How can a small helical protein grip a site where exposed oily side chains sit among lysines and polar backbone groups? Covering the former tends to pay, while burying the latter costs energy unless they find new partners. The site belongs to a thioredoxin-dependent peroxiredoxin from Candidatus Dojkabacteria.

Target: MLQAGDKAPLDIQLDTESQPRKLRDLLGTYTVLYFYPKDNTPGCTVQACSLRDYKEEITKAGAQIIGVSKDGIKSHKNFREKHNLNFELWSDTDTELMKAFGTLVEKSMFGKKYLGTKRSTFLISPEGTIIKVWPDADPKDHGLEILTALKQETAT

Starting binder: MVLRILSKIKRVLRRVIRLQKEGKGSDEEDKEITKEMKKLLKELFKEDPEVFEETVEDMKKAVKEEDLDDEAQQIFLKEMEEIKREVKREQ

Predicted structure:
């Protein structure tokens, strides 16, 4: 998993509901980039709704919020509309961004191996450097946790 | 008897789900859980086949509501169908 001080991979392009996106498009602001297993599941919904509820304050503190999952664009659209999410969701169906961030973990269920998404959050500087990592993000109260950390990093 | 088996199945199901969410556990723990789940589902089928069918469907629904990747959910669904086939063949 990428660590604080690492450069974020800026040029991996992902599909979105509007147009393809990459992290280079977001330079000049802080970016809250979080990875989650699946749309419309209870913990993922709590996490997204918490970030939604704190979005205005996070934006005022200088950051954008981006959610990343393996789900397709249609699933993301439904998830955003169902829960009135106010930030972009990026579709990593080929797991290229997850591989680059190191957010895939080998797991086993009933003797069958698979790569699972580790729920994690990265705070990225306006210059594209990772400044804080939540390698095991707690979905509960996540918006407040992120806002608090962002204010500490941007304290002036 | 049936209620006791159901209680044990619920406990084992929670262990299966927890291992996927925490990213912890060894191949040995997964193997132990797999054996225990199969044993309990076979016992349930022998005691009450109708409750067995209901329980398998309830577990599938419960897993769909968990924060698990599609891969984990598909592995669970396929394993439940395999167990249903196994218990019916052994009848």
């Amino acid at each position: 998993m990428l660590q604080a001080g690492d450069k974020a991979p800026l040029d991996i392009q992902l599909d979105t509901e509007s147009q393809p996106r990459k992290l280079r498009d977001l330079l000049g602001t802080y970016t809250v980039l979080y990875f989650y297993p699946k749309d419309n599941t209870p913990g993922c919904t709590v996490q997204a709704c918490s970030l939604r509820d704190y979005k205005e304050e996070i934006t005022k503190a200088g950051a954008q919020i981006i959610g990343v999952s393996k789900d397709g664009i249609k699933s993301h659209k439904n998830f955003r509309e169902k829960h009135n999410l106010n930030f972009e969701l990026w579709s990593d169906t080929d797991t290229e961004l997850m591989k680059a961030f190191g957010t895939l973990v080998e797991k086993s269920m009933f003797g069958k191996k698979y790569l699972g998404t580790k729920r994690s959050t990265f705070l990225i500087s306006p210059e594209g450097t990772i400044i804080k990592v939540w390698p095991d993000a707690d979905p509960k109260d996540h918006g407040l946790e992120i806002l608090t950390a962002l204010k500490q990093e941007t304290a002036t | 008897m049936v209620l006791r088996i159901l209680s044990k199945i619920k406990r084992v199901l929670r262990r299966v789900i927890r291992l996927q969410k925490e990213g912890k556990g060894s191949d040995e723990e997964d193997k132990e859980i797999t054996k225990e789940m199969k044993k309990l589902l076979k016992e349930l089928f022998k005691e009450d086949p109708e409750v067995f069918e209901e329980t398998v469907e309830d577990m599938k629904k419960a897993v769909k509501e968990e924060d698990l990747d599609d891969e984990a959910q598909q592995i669970f669904l396929k394993e439940m169908e395999e167990i249903k086939r196994e218990v019916k063949r052994e009848q």

Every structure and binding change here is computed, and none is measured. Each variant mutates the binder of the reference, the best design so far.

## Positions 23, 71 and 75

Is the variant with Gly23 to Ala, Glu71 to Thr and Ile75 to Val predicted to bind better? Gly23 grazes target Lys107, Glu71 pairs with target Lys70, and Ile75 rests on target Met109, Lys112 and Tyr114.

Yes, it is predicted better, and all three mutations carry forward into the new reference. Thr71 hydrogen-bonds to Lys70, Val75 keeps the same partners, and Ala23 remains peripheral. Binder Asp69 gains packing, so smaller helix residues may allow a closer fit.

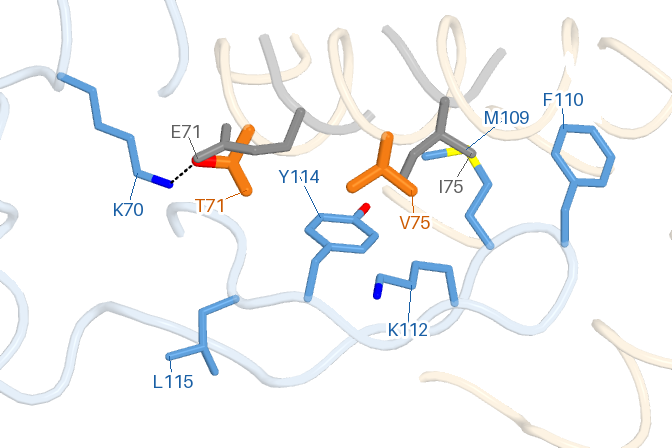
Ile75 to Val and Glu71 to Thr near target Lys70, Met109 and Tyr114, with old side chains gray, new ones orange and target residues blue. Dashes in these pictures mark polar contacts in a single prediction; the text goes by what most predictions agree on, which may be fewer bonds.

## Positions 19, 23, 30 and 79

How does Leu19 to Ile, Ala23 to Pro, Asp30 to Glu and Glu79 to Asp compare with the reference? The first two are peripheral. Asp30 hydrogen-bonds to target Ser108 and the Phe110–Gly111 backbone, while Glu79 lies against target Phe110 and Lys112.

It falls far short in predicted affinity. Asp79 pairs with Lys112, but Glu30 loses the Ser108 bond and binder Asp27 loses its salt bridge. The longer acid may fit this target turn poorly.

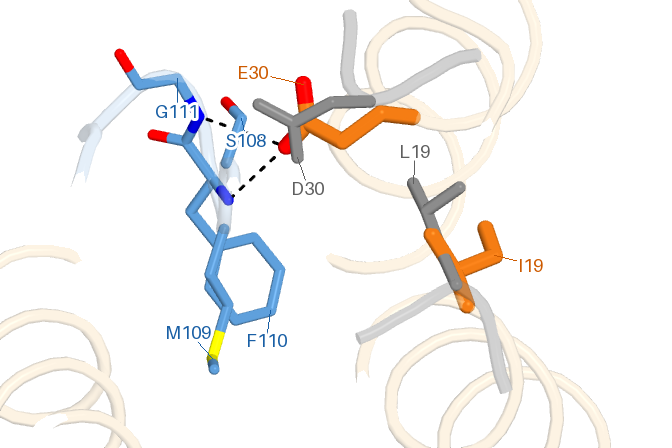
Asp30 to Glu and Leu19 to Ile beside target Ser108 to Gly111.

## Positions 22, 66, 69 and 83

Do Glu22 to Asp, Glu66 to Ala, Asp69 to Glu and Ile83 to Ser tighten the hold? On the target, Glu22 makes a backbone hydrogen bond with Lys107, Glu66 brushes Thr41, Asp69 bonds to Lys70 and Thr117, and Ile83 covers Phe110.

Seemingly not; the modelled grip loosens greatly. Glu69 keeps those bonds, but Asp22 and Ala66 lack steady contact. Ser83 hardly reaches Phe110, probably leaving its oily ring more exposed.

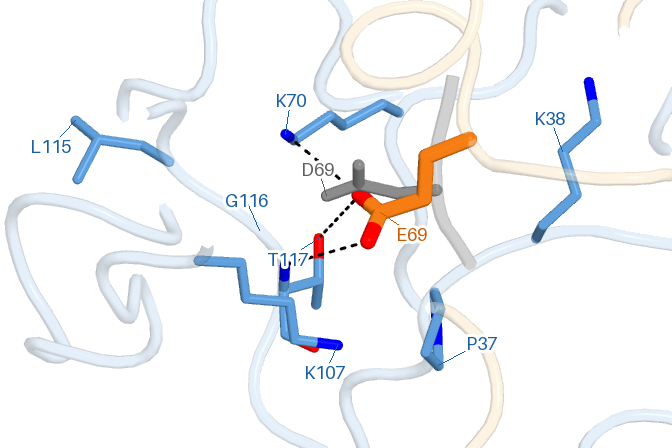
Asp69 to Glu near target Pro37, Lys70 and Thr117.

## Positions 30, 34, 66 and 72

What follows from Asp30 to Thr, Thr34 to Val, Glu66 to His and Ala72 to Val? Asp30 holds the target turn, Glu66 is peripheral, and Thr34 and Ala72 meet target Phe110 and Tyr114, respectively.

Predicted binding becomes much weaker. Both valines keep their partners, but Thr30 misses the Phe110 backbone bond, perhaps because one hydroxyl cannot replace a carboxylate.

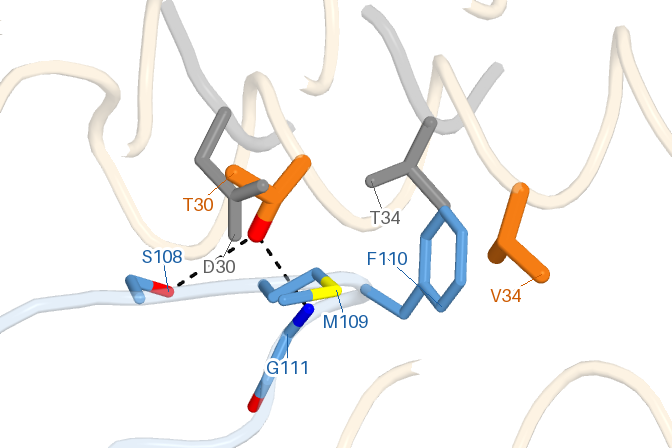
Asp30 to Thr and Thr34 to Val beside target Ser108 to Gly111.

## Positions 25, 65 and 68

Is Gly25 to Thr, with Glu65 to Thr and Leu68 to Met, predicted to improve binding? Gly25 has no steady partner, Glu65 skims target Thr41 and Pro42, and Leu68 skims target Pro37 and Lys38.

No, it is predicted worse. Thr25 now meets target Lys107 and Met68 reaches target Met109, so the contacts do not explain the decline.

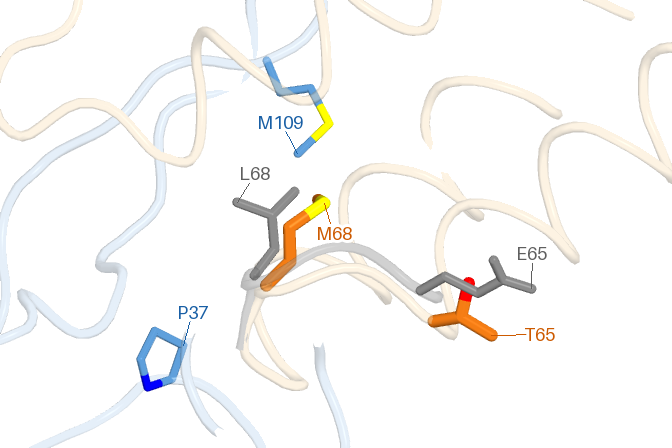
Leu68 to Met and Glu65 to Thr, with target Pro37 and Met109.

## Positions 20, 30 and 79

How does Gln20 to Met, Asp30 to Asn and Glu79 to Asp measure up? Gln20 hydrogen-bonds to target Tyr114 and the Ser108 backbone, Asp30 holds the turn, and Glu79 adjoins target Phe110.

It trails the reference badly in predicted affinity, with no reliable bound structure. Altering the hydrogen bonding at both 20 and 30 is a plausible cause.

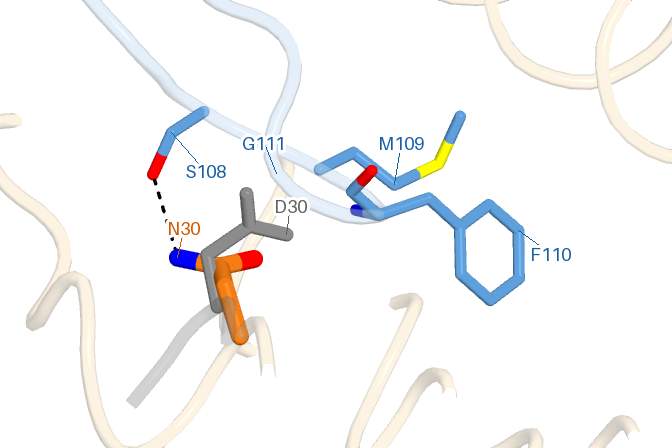
Asp30 to Asn beside target Ser108 to Gly111.

## Positions 16, 19, 76 and 79

Do Val16 to Ala, Leu19 to Tyr, Phe76 to Tyr and Glu79 to Asp give a firmer grip? Val16 and Phe76 nestle against target Met109 and Phe110, Glu79 also meets Phe110, and Leu19 is marginal.

Apparently not; the predicted grip is far looser and the placement uncertain. Removing carbon and adding a hydroxyl may spoil this oily pocket.

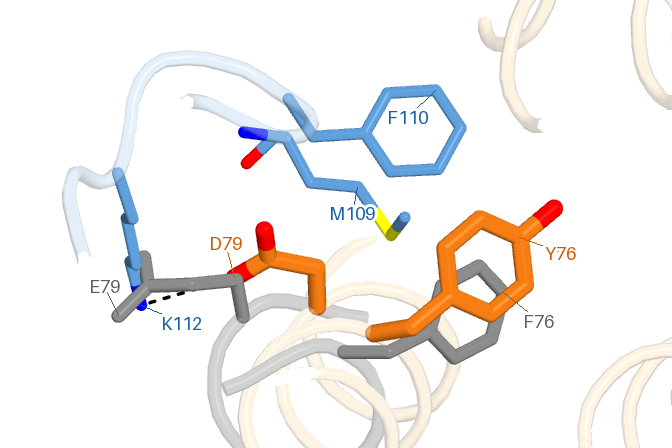
Glu79 to Asp and Phe76 to Tyr near target Met109, Phe110 and Lys112.

## Positions 20, 68, 75 and 79

What do Gln20 to Ile, Leu68 to Phe, Val75 to Thr and Glu79 to Ser do to binding? Gln20 and Val75 both contact target Met109 and Tyr114, Leu68 is peripheral, and Glu79 touches target Phe110 and Lys112.

It becomes much weaker in the model. Ile20 cannot make the side-chain bonds to target Ser108 and Tyr114, and Thr75 brings a hydroxyl against Met109. Either could be costly.

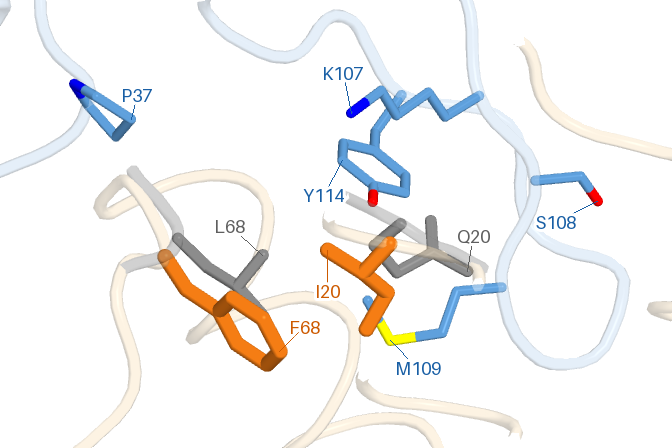
Gln20 to Ile and Leu68 to Phe, with target Pro37, Ser108, Met109 and Tyr114.

## Positions 20, 70 and 79

Is the variant with Gln20 to Asp, Asp70 to Ser and Glu79 to Ser predicted to be better? Gln20 bonds to target Tyr114, and Glu79 touches target Lys112. Asp70 pairs with target Lys38 but sits near the like-charged target Asp71.

No, it is predicted comparable, and the reference stays. Asp20 keeps the Tyr114 bond and pairs with target Lys107. Ser70 sheds both attraction and repulsion, while binder Glu82 picks up Lys112. Gains and losses may cancel.

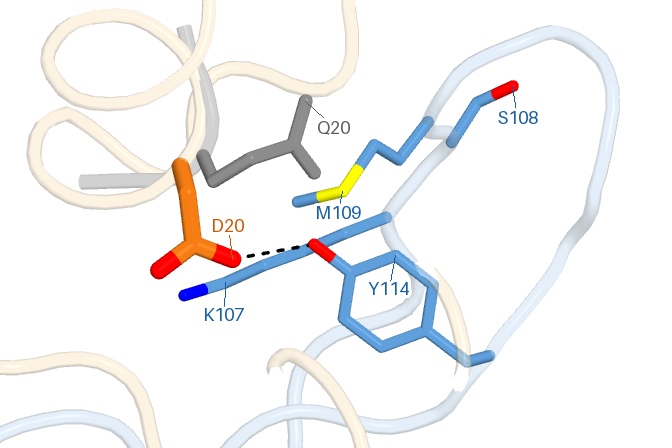
Gln20 to Asp near target Lys107 and Tyr114.

## Positions 66, 68, 72 and 83

Where do Glu66 to Arg, Leu68 to Pro, Ala72 to Gly and Ile83 to Met leave affinity? The first two hardly touch the target, while Ala72 meets its Tyr114 and Ile83 its Phe110.

Predicted affinity is far below the reference, and no trustworthy arrangement emerges. Proline may distort the binder's loop, and glycine may loosen the following helix.

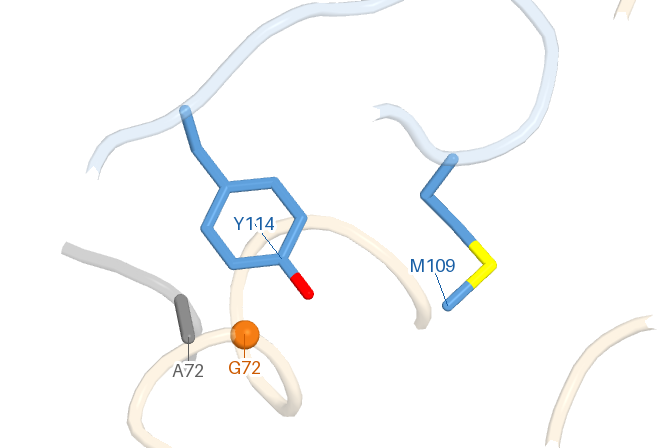
Ala72 to Gly near target Met109 and Tyr114.

## Positions 64, 66, 67 and 69

Do Lys64 to Arg, Glu66 to Gln, Asp67 to Glu and Asp69 to Glu hold the target more tightly? The first two graze target Thr41. Asp67 bonds to target Thr41, Gly43 and Arg119, and Asp69 to target Lys70 and Thr117.

Seemingly not; the computed hold weakens sharply. Both salt bridges survive, but Glu67 loses the Thr41 bond and Arg64 approaches target Lys38. Extra length and charge repulsion may both hurt.

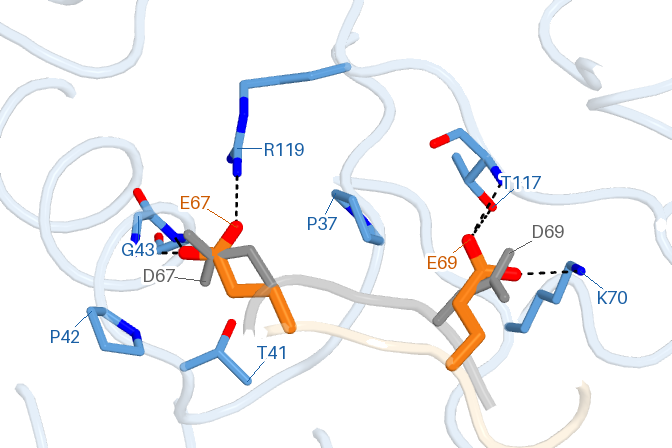
Asp69 to Glu and Asp67 to Glu near target Thr41, Lys70, Thr117 and Arg119.

## Positions 27, 30 and 83

What is the effect of Asp27 to Met, Asp30 to Tyr and Ile83 to Val? Asp27 pairs with target Lys113, Asp30 holds the turn, and Ile83 covers target Phe110.

Predicted binding becomes far weaker, with no dependable docking. Losing both acids probably deprives the lysine and backbone NH groups of partners.

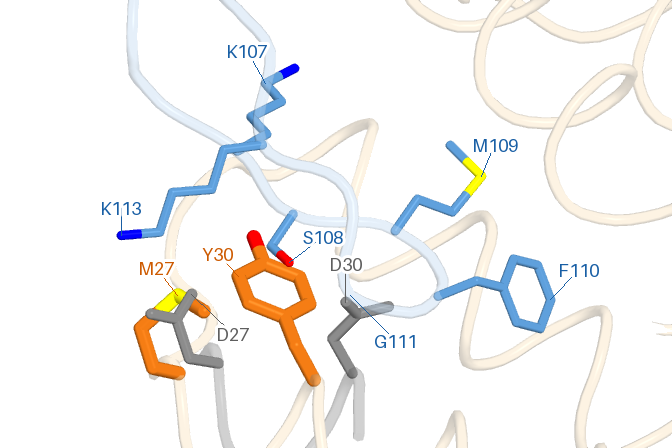
Asp30 to Tyr and Asp27 to Met near target Ser108 to Gly111 and Lys113.

## Positions 68, 71 and 76

Are Leu68 to Arg, Thr71 to Glu and Phe76 to Trp predicted to help? Leu68 is marginal, Thr71 bonds to target Lys70, and Phe76 contacts target Met109 and Phe110.

No, the variant is predicted much worse. Glu71 restores the Lys70 salt bridge and Arg68 reaches Met109, but Trp76 loses Phe110 and binder Val16 loses both oily partners. The larger ring may pry the pocket open.

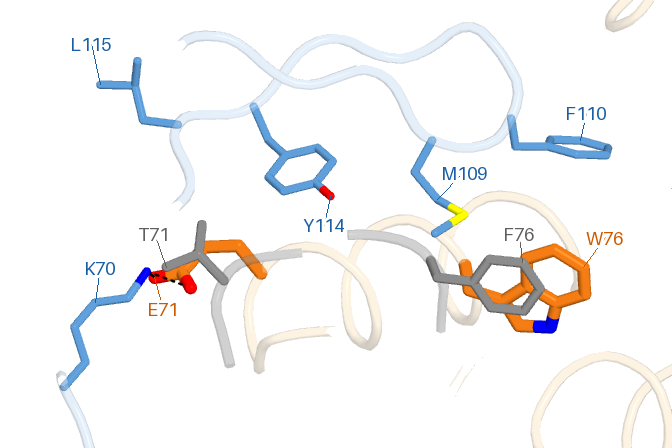
Thr71 to Glu and Phe76 to Trp near target Lys70, Met109 and Phe110.

## Positions 20, 30, 72 and 73

How does Gln20 to Met, Asp30 to Asn, Ala72 to Val and Gln73 to Phe compare? Gln20 and Ala72 touch target Tyr114, Asp30 holds the turn, and Gln73 lies along target Lys38.

It lags far behind in modelled affinity. Met20 loses Tyr114, Asn30 loses the target's Phe110–Gly111 backbone, and Phe73 finds no steady partner. The missing hydrogen bonds likely contribute.

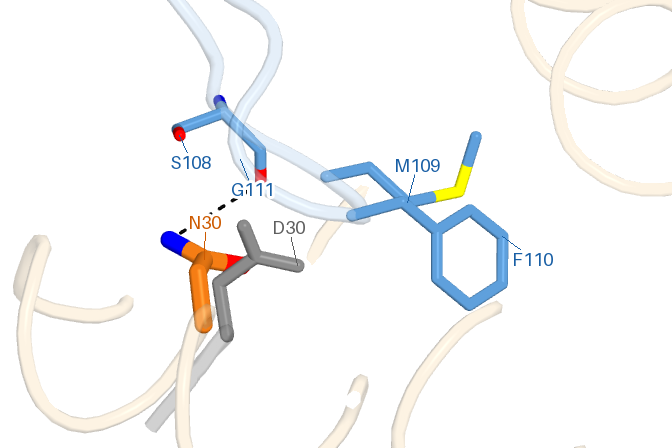
Asp30 to Asn alongside target Ser108 to Gly111.

## Positions 66, 69 and 72

Do Glu66 to Tyr, Asp69 to Trp and Ala72 to Tyr strengthen the grip? Glu66 is peripheral, Asp69 bonds to target Lys70 and Thr117, and Ala72 abuts target Tyr114.

Apparently not; the predicted grip is much looser, and the binder's position is unresolved. The rings probably crowd spaces that suit small residues.

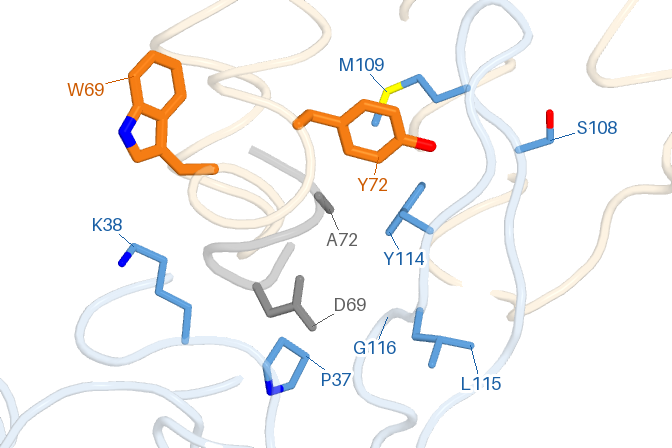
Asp69 to Trp and Ala72 to Tyr, laid onto the reference's pose near target Pro37 and Tyr114.

## Positions 64, 70, 79 and 83

What consequence do Lys64 to Tyr, Asp70 to Ser, Glu79 to Ser and Ile83 to Leu have? Lys64 grazes target Thr41, Asp70 lies near target Lys38 and Asp71, and Glu79 and Ile83 touch target Phe110.

Predicted binding becomes stronger, and all four mutations are kept. Tyr64 stays peripheral, Ser79 and Leu83 meet Phe110, and Ser70 removes the repulsion at the cost of the Lys38 salt bridge. Binder Glu82 pairs with target Lys112, and binder Asp67 reaches target Cys44. Both serines appeared in the comparable variant, so the gain may depend on keeping Gln20 or adding Leu83 or Tyr64.

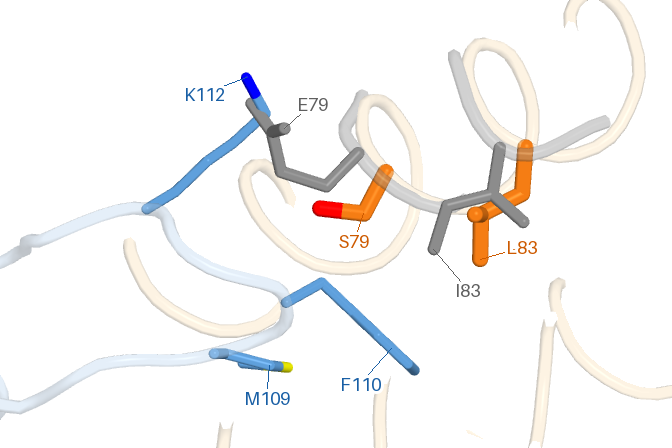
Glu79 to Ser and Ile83 to Leu near target Met109, Phe110 and Lys112.

## What does this target want?

That last variant is the best overall, predicted to bind far better than the start, with a confidently modelled interface.

Final binder: MVLRILSKIKRVLRRVIRLQKEAKGSDEEDKEITKEMKKLLKELFKEDPEVFEETVEDMKKAVYEEDLDSTAQQVFLKSMEELKREVKREQ

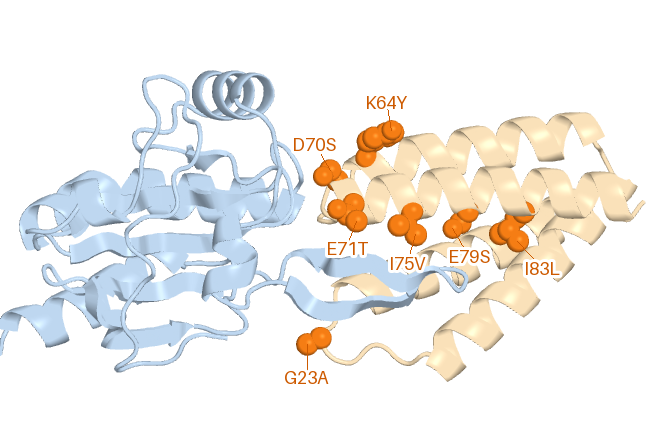
The final complex, with the target pale blue, the binder pale orange and side chains changed from the start as orange spheres.

The predictions favor a snug, oily pocket around target Met109 and Phe110, lined by binder Val16, Met37, Val75, Phe76, Met80 and Leu83. Against target Tyr114, they favor a small Ala72 and a hydrogen-bonding residue at binder position 20.

Short acids suit the polar sites: binder Asp30 at the target's Ser108–Gly111 turn, Asp67 by target Gly43 and Arg119, and Asp69 at target Lys70 and Thr117. Not every salt bridge seems necessary, since binder positions 70 and 71 do well with small hydroxyl side chains.

The predictions disfavor lengthening those aspartates, making position 20 oily, or forcing larger rings into the interface. Because mutations always came in groups, each preference is an inference.